# A nanobody on the strands of a DUF2835 protein

The surface covered by this nanobody is made of beta strands, a loop and a short stretch of helix. It belongs to the target, a DUF2835 domain-containing protein from Verrucomicrobiota, and mixes hydrophobic side chains with polar groups and accessible backbone.

Target sequence: MPDLILELHLTPDQMLGYYRGAVRTIVARATNGQTVQFPASVLQRHVTADGVHGRFRMEFDASHKFVRLEQLPG

Starting nanobody: QVQLVESGGGSVQAGGSLRLSCAASGQISSLIVVGWFRQAPGKEREGVAALIPSNGIPYYADSVKGRFTVSLDNAKNTVYLQMNSLKPEDTALYYCAAADGVIVFFLNPDEYDYWGQGTQVTVSA

Folding the sequences together gives this model.
Amino acid sequence: MPDLILELHLTPDQMLGYYRGAVRTIVARATNGQTVQFPASVLQRHVTADGVHGRFRMEFDASHKFVRLEQLPG
Amino acid sequence: QVQLVESGGGSVQAGGSLRLSCAASGQISSLIVVGWFRQAPGKEREGVAALIPSNGIPYYADSVKGRFTVSLDNAKNTVYLQMNSLKPEDTALYYCAAADGVIVFFLNPDEYDYWGQGTQVTVSA
């Protein structure tokens, strides 16, 4: 599975739902048009007071398993 | 841009069934989620059901689980809401909605981008 690029703009309230157990999975469209579904915990290292905002690279290994989410410049 | 048109509303007695349809002007398969919402007079709009077109996985409000079924017909570019065992409490204006981009709370109307005009469902005792 190739790397996917995500443009994310999530509010603090959307991320608060993760911490309270109400939200476990996020569905988003990658820039290549694919729909991706991933655990909200993937975003935890990127949460700020304003939520999660930016462009991200989602990386997968040769077995198509999630490896990491890296925030991109810009 | 996606335009959504609901149909299939009407009046039934409690215990009856109705099937709502949501026809889309664009490809439903290109949307990340399609949802059904309802609003009774004097109440806030609430989520009823949602479906992820890419994998067909549905989500339901607790109040409708086991009674309502959401489904997708890609060939007709239409999402359906089958409503069985209807109760007077189900009386509301029902909306089809869709999101493009990202969704976290599948039943939260504030996360949806495109909205239909609604179809009325009335359930009499």

Every structure and effect described here comes from computational prediction, not measurement. Numbering is sequential along each chain and follows no antibody scheme. Replacements are always in the nanobody, and the target's residues are labelled as such. Each mutant is made from, and compared with, the template, meaning the best design so far.

## CDR1 and CDR3 around the target's R29

I32->M/G101->R alters two neighbours of target R29. In CDR1, I32 rests against target V27, A28, R29 and T35, while in CDR3, G101 forms a backbone-to-backbone hydrogen bond with R29. The mutant is a poorer predicted binder and has no reliable pose. A second arginine may repel the target's, or methionine may fit less snugly than isoleucine.

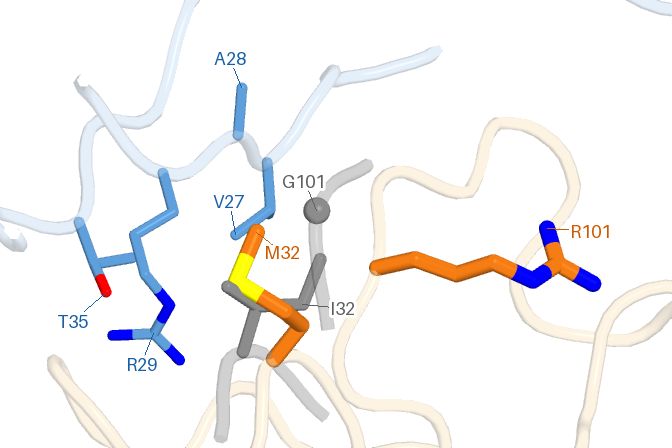
I32->M/G101->R beside target V27, A28, R29 and T35, with old side chains gray, new ones orange and target residues blue. The close-ups each come from a single predicted structure, whose polar contacts are dashed; the text follows the consensus of the predictions, so the two can differ.

I32->Q/D100->Q replaces the same isoleucine and the CDR3 aspartate that forms a salt bridge with target R29. Predicted binding is weaker, and the placement is uncertain. Burying a polar amide against the target's V27 and A28 could be costly, as could losing the charge.

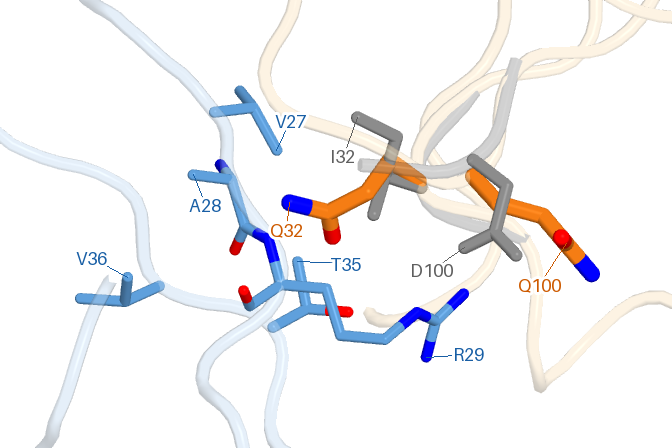
I32->Q/D100->Q, laid onto the template's pose, with target V27, A28, R29 and T35.

D100->E/G101->E changes both the salt bridge and the backbone partner of target R29. Predicted binding is about the same. E100 hardly reaches R29, but E101 keeps the backbone bond and takes over the salt bridge, while I32 loses touch with target T35. One ion pair seems to substitute for the other, and position 101 can evidently hold a side chain. The template stays.

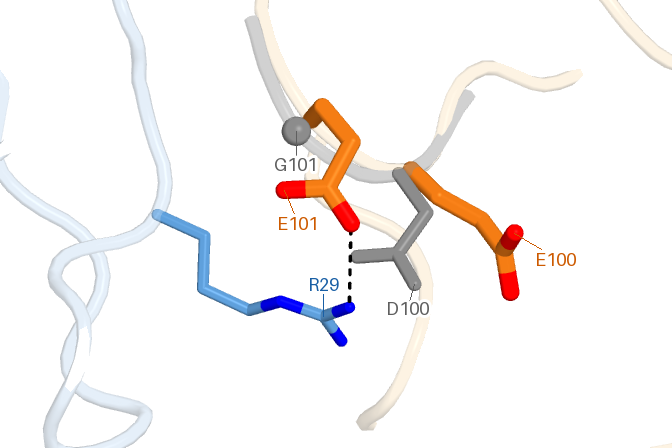
D100->E/G101->E next to target R29.

D100->G/I103->Y removes the aspartate paired with target R29 and enlarges I103, which meets target V27 through both its side chain and a backbone hydrogen bond. This is a poorer predicted binder, without a dependable pose. Glycine may loosen the loop, or the ring may crowd the backbone pairing.

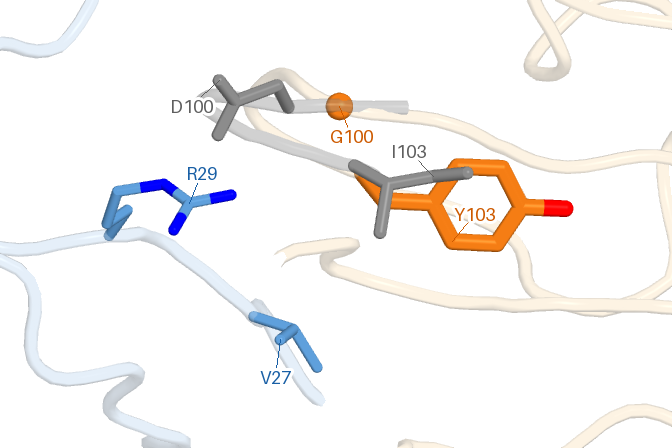
D100->G/I103->Y with target V27 and R29.

## The hydrophobic stretch of CDR3 and the flanking loops

In V104->D/F106->Y, the valine lies against target Q14, V23 and I26, and the phenylalanine against target V27. The mutant is predicted to bind more weakly and cannot be placed with confidence. A carboxylate among largely nonpolar neighbours is the likelier problem, although the added hydroxyl is not tested alone.

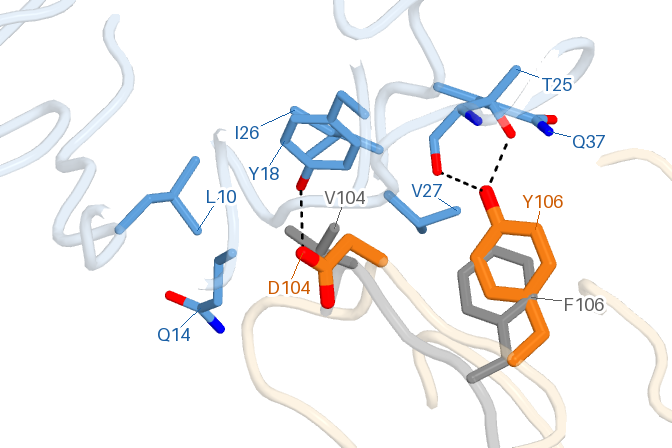
V104->D/F106->Y near target L10, Q14, I26 and V27.

S30->Y/I103->F puts rings in place of the CDR1 serine, whose backbone bonds to target R29, and the isoleucine on target V27. The result is a poorer predicted binder with an unresolved pose. A second aromatic at 103 fares like the first, suggesting limited room, though both come with another replacement.

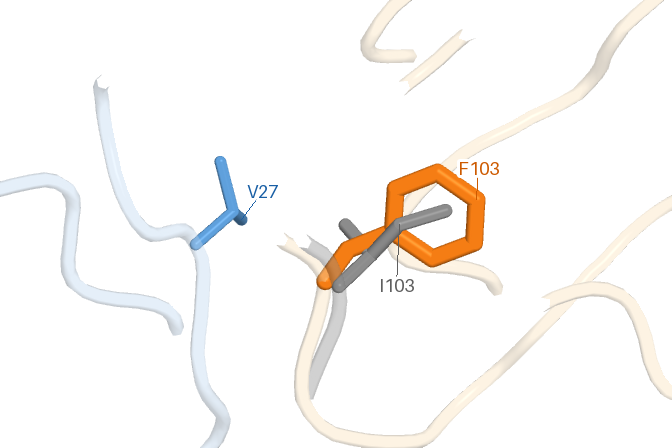
I103->F against target V27.

L31->I/N55->K changes a CDR1 leucine that only grazes target R29 and a CDR2 asparagine hydrogen-bonded to target Q37. It is predicted to bind more weakly. With no trustworthy pose, the cause is open: lysine may suit the polar contact badly, or the branched isoleucine may reshape CDR1.

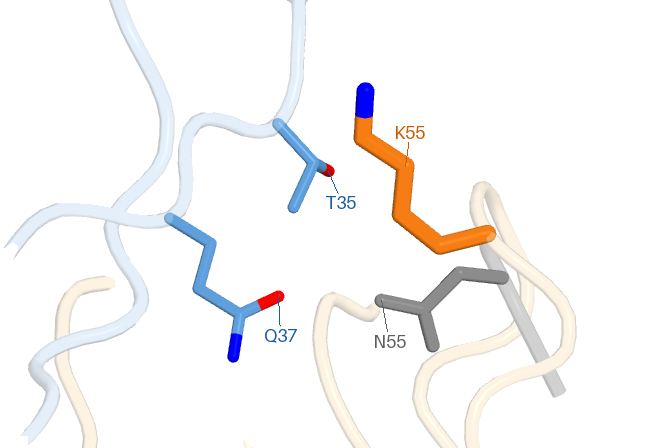
N55->K near target T35 and Q37.

S30->E/I32->D brings acids to the serine bonded to target R29 and the isoleucine lying across target V27, A28, R29 and T35. The mutant is a poorer predicted binder, with no settled placement. Any attraction to the arginine is probably outweighed by the cost of putting a charge on a hydrophobic patch.

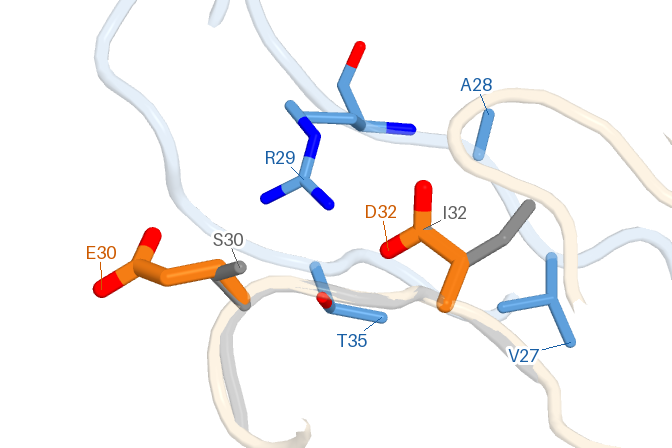
S30->E/I32->D, superimposed on the template's pose, with target V27, A28, R29 and T35.

S30->N/D100->Y replaces two partners of target R29, one bonded through its backbone and one through its charge. Predicted binding is essentially unchanged, so the template is retained. N30 has little contact with R29, but Y100 lies against it and hydrogen-bonds to it, and the nanobody's V33 now meets target V27. The salt bridge appears dispensable when other contacts stand in for it.

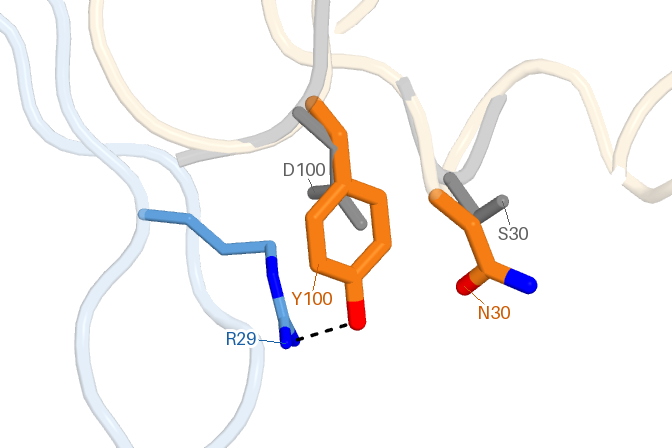
S30->N/D100->Y beside target R29.

S54->M/V104->Y enlarges the CDR2 serine on target T35 and the valine among target Q14, V23 and I26. Predicted binding weakens, and no reliable pose emerges. Tyrosine may be too large for the valine's recess, though methionine could contribute.

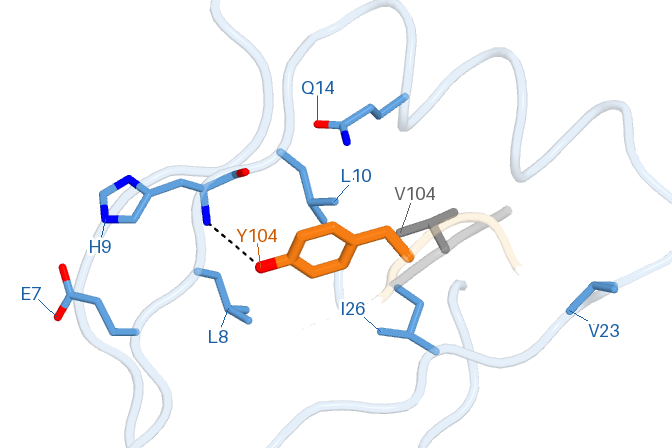
V104->Y among target L10, Q14, V23 and I26.

G101->Y/V102->W adds bulk at the glycine bonded to target R29 and the valine touching target L10 and A28. This mutant is predicted to bind more weakly, its position on the target uncertain. Two large rings plausibly hold CDR3 too far from the target strand for their backbones to pair.

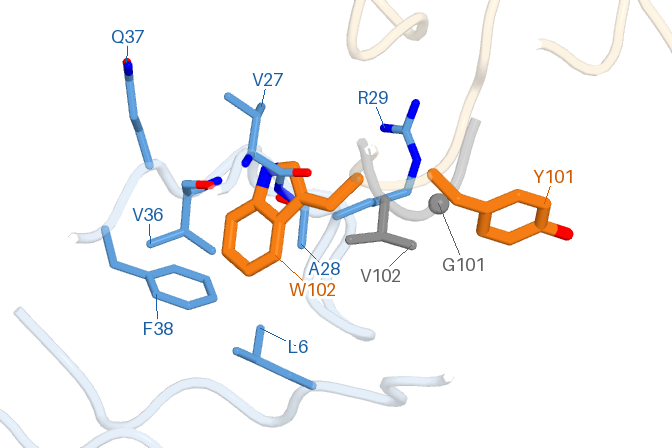
G101->Y/V102->W, laid onto the template's pose, with target V27, A28, R29 and F38.

## CDR2 and position 106 beside the target's V27 and T35

S54->R/F106->M replaces the serine on target T35 and the phenylalanine on target V27. The mutant is a better predicted binder and becomes the template. R54 lies against T35 and hydrogen-bonds to its backbone, whereas M106 only brushes V27. Elsewhere, framework E46 gains a salt bridge with target R20, V104 a backbone bond with target T25, and F105 a contact with target Y19. These scattered gains suggest that the nanobody settles differently, but neither replacement can be credited alone.

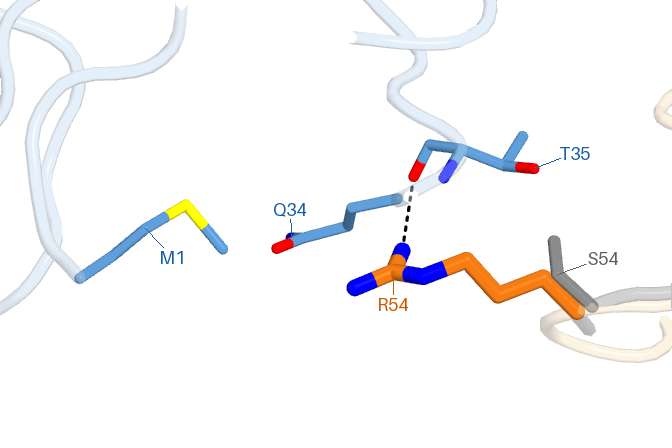
S54->R with target M1, Q34 and T35.

I52->L/R54->S changes a CDR2 isoleucine resting on target V27 and reverses the arginine bonded to target T35. It is predicted to bind more tightly still and is carried forward. L52 stays on V27, S54 touches T35 without the hydrogen bond, and I103 regains its side-chain contact with V27. The bonds from N55 to target Q37 and from V104 to target T25 disappear. Better packing around V27 may outweigh those losses, and the arginine is not needed to keep the predicted gain.

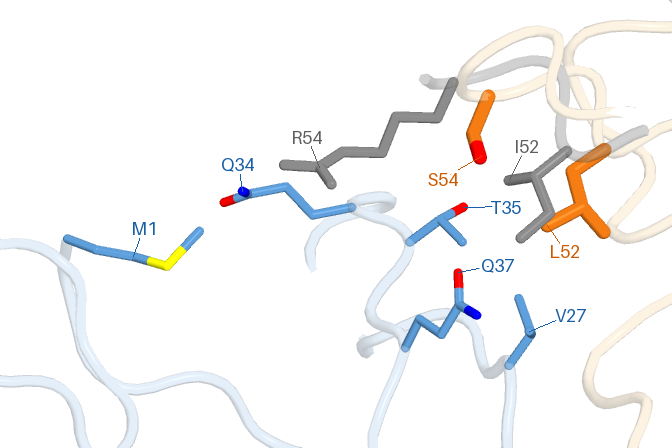
I52->L/R54->S near target V27, Q34, T35 and Q37.

A99->V/M106->I alters a CDR3 alanine with no persistent target contact and the methionine, which in this template rests on target V27. The mutant is a better predicted binder and takes over as the template. V99 also makes no lasting contact and I106 only skims V27, yet V104 gains a contact with target L10 and recovers its backbone bond to target T25. The new side chains' own contacts do not explain the gain. Their beta branching may help CDR3 hold a suitable shape.

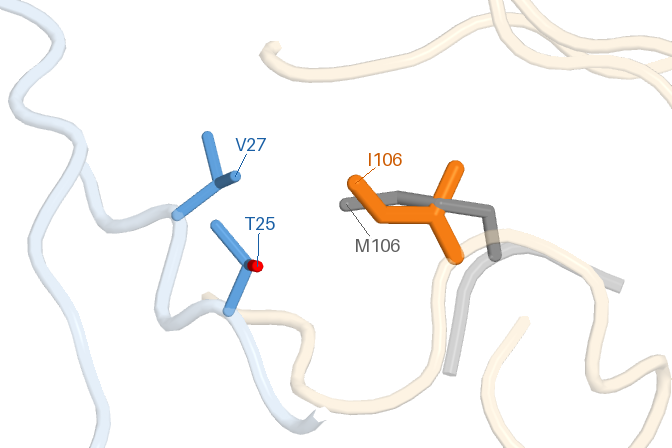
M106->I near target T25 and V27.

## CDR3 along the target's strand and loop

G101->R/F105->N replaces the glycine bonded to target R29 and the phenylalanine that now sits against target Y19, A22 and R24. It is predicted to bind much more weakly. R101 loses the backbone bond and only grazes target Q14 and V27, while N105 trades the ring's packing for a hydrogen bond to R24. The nanobody's V33 reaches V27, but I32 leaves target A28 and T35, and S54 also leaves T35. The interface seems to shift, and one polar bond is probably poor compensation for a broad aromatic contact.

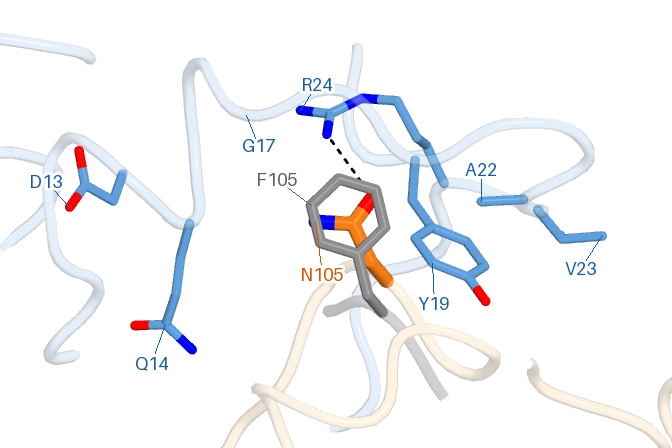
G101->R/F105->N, showing N105's position near target Y19, A22, V23 and R24.

I103->L/N108->D changes the isoleucine paired with target V27 and a CDR3 asparagine resting on target Y19. The mutant is a far poorer predicted binder and lacks a dependable pose. Leucine favors strand geometry less than isoleucine does, and a charge against the tyrosine ring may also be unfavorable.

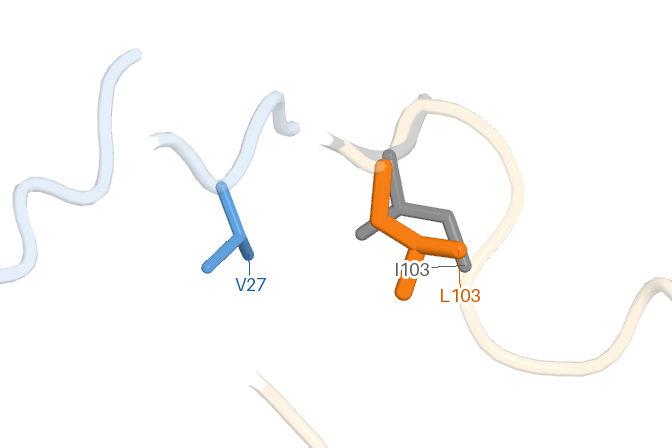
I103->L beside target V27.

L31->A/F105->P shortens the leucine that lightly touches target R29 and replaces the ring on target Y19, A22 and R24. Predicted binding is much weaker, with no credible placement. Proline is the likelier cause, since it removes the aromatic surface and constrains the backbone next to the strand pairing, but it is not isolated.

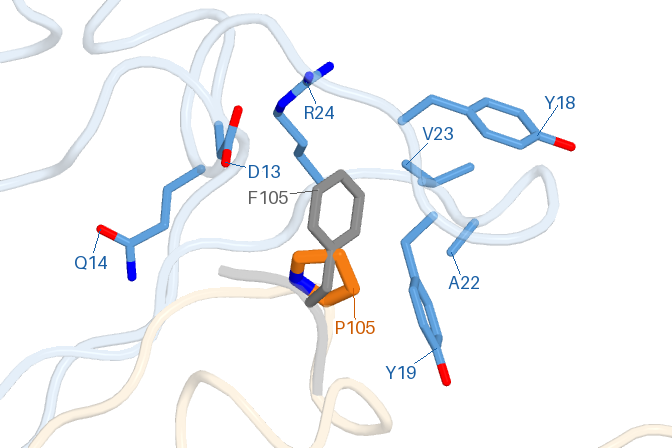
F105->P, superimposed on the template's pose, with target Y19, A22, V23 and R24.

I103->L/V104->L alters the residue paired with target V27 and its neighbour, which bonds to the backbone of target T25 and touches target L10, Q14, R24 and I26. Conservative as these replacements are, the mutant is predicted to bind far more weakly and has no well-defined pose. Both remove beta branching, suggesting that shape matters here beyond hydrophobicity.

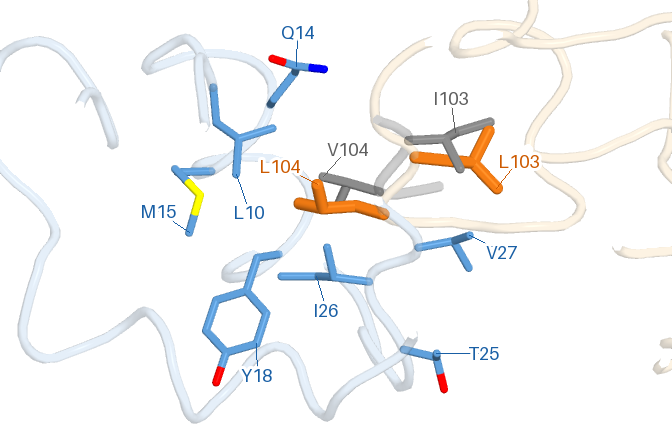
I103->L/V104->L with target L10, Q14, T25, I26 and V27.

G101->R/L107->S replaces the glycine bonded to target R29 and a CDR3 leucine whose backbone bonds to target Y19. This is a much poorer predicted binder, and its pose is unreliable. All three mutants carrying R101 lose ground, consistent with repulsion from R29, although each has a second replacement. Here serine may also deprive the loop of hydrophobic support.

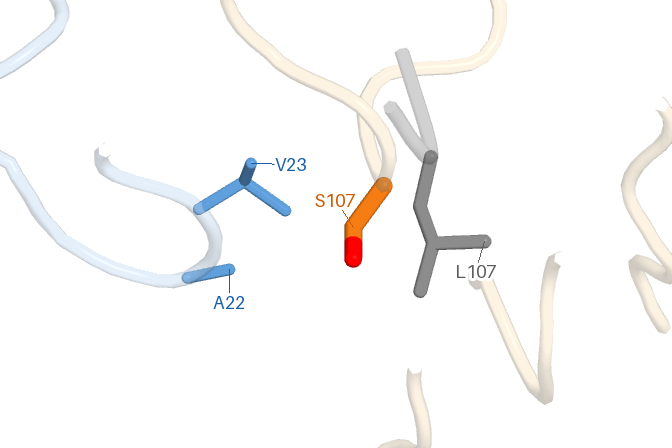
L107->S near target A22 and V23.

## The interface as a whole

The best design carries I52->L/A99->V/F106->I, with position 54 back at serine. It is a far better predicted binder than the starting nanobody, and its modelled interface is moderately confident.

Final nanobody: QVQLVESGGGSVQAGGSLRLSCAASGQISSLIVVGWFRQAPGKEREGVAALLPSNGIPYYADSVKGRFTVSLDNAKNTVYLQMNSLKPEDTALYYCAAVDGVIVFILNPDEYDYWGQGTQVTVSA

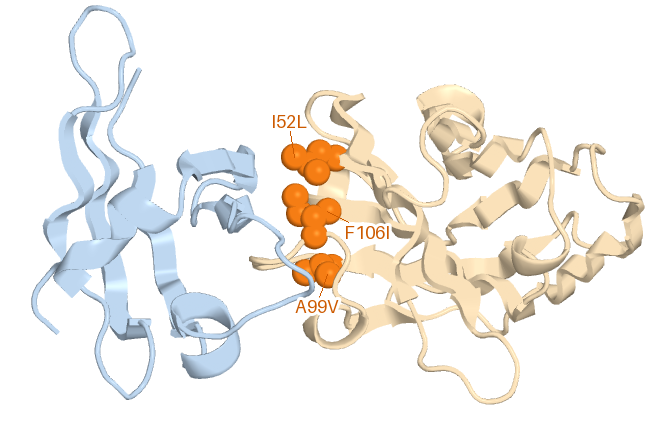
The final complex, with the target pale blue, the nanobody pale orange and side chains that differ from the start as orange spheres.

The predictions favor a CDR3 that lies along the target strand, with G101, I103 and V104 bonding to the backbone of target R29, V27 and T25. They favor compact, beta-branched hydrophobic residues at 102 to 104, and an aromatic at 105 against target Y19, A22 and R24. Around target V27, the preferred side chains are aliphatic: I32, L52 and, more loosely, I106, with V99 possibly supporting the loop. Polar contacts complete the site, joining the nanobody's E46 to target R20, Y59 to target Q37 and E111 to target Q14, though none of these three positions is varied. Position 100 can hold aspartate, glutamate or tyrosine, and the final design bonds to target R29 through its backbone there.

The predictions disfavor arginine at 101, large rings at 102 to 104, leucine at 103 or 104, polar or charged residues at 32 and 104, and loss of the ring at 105. Because every mutant carries two replacements, these preferences remain inferences from paired changes.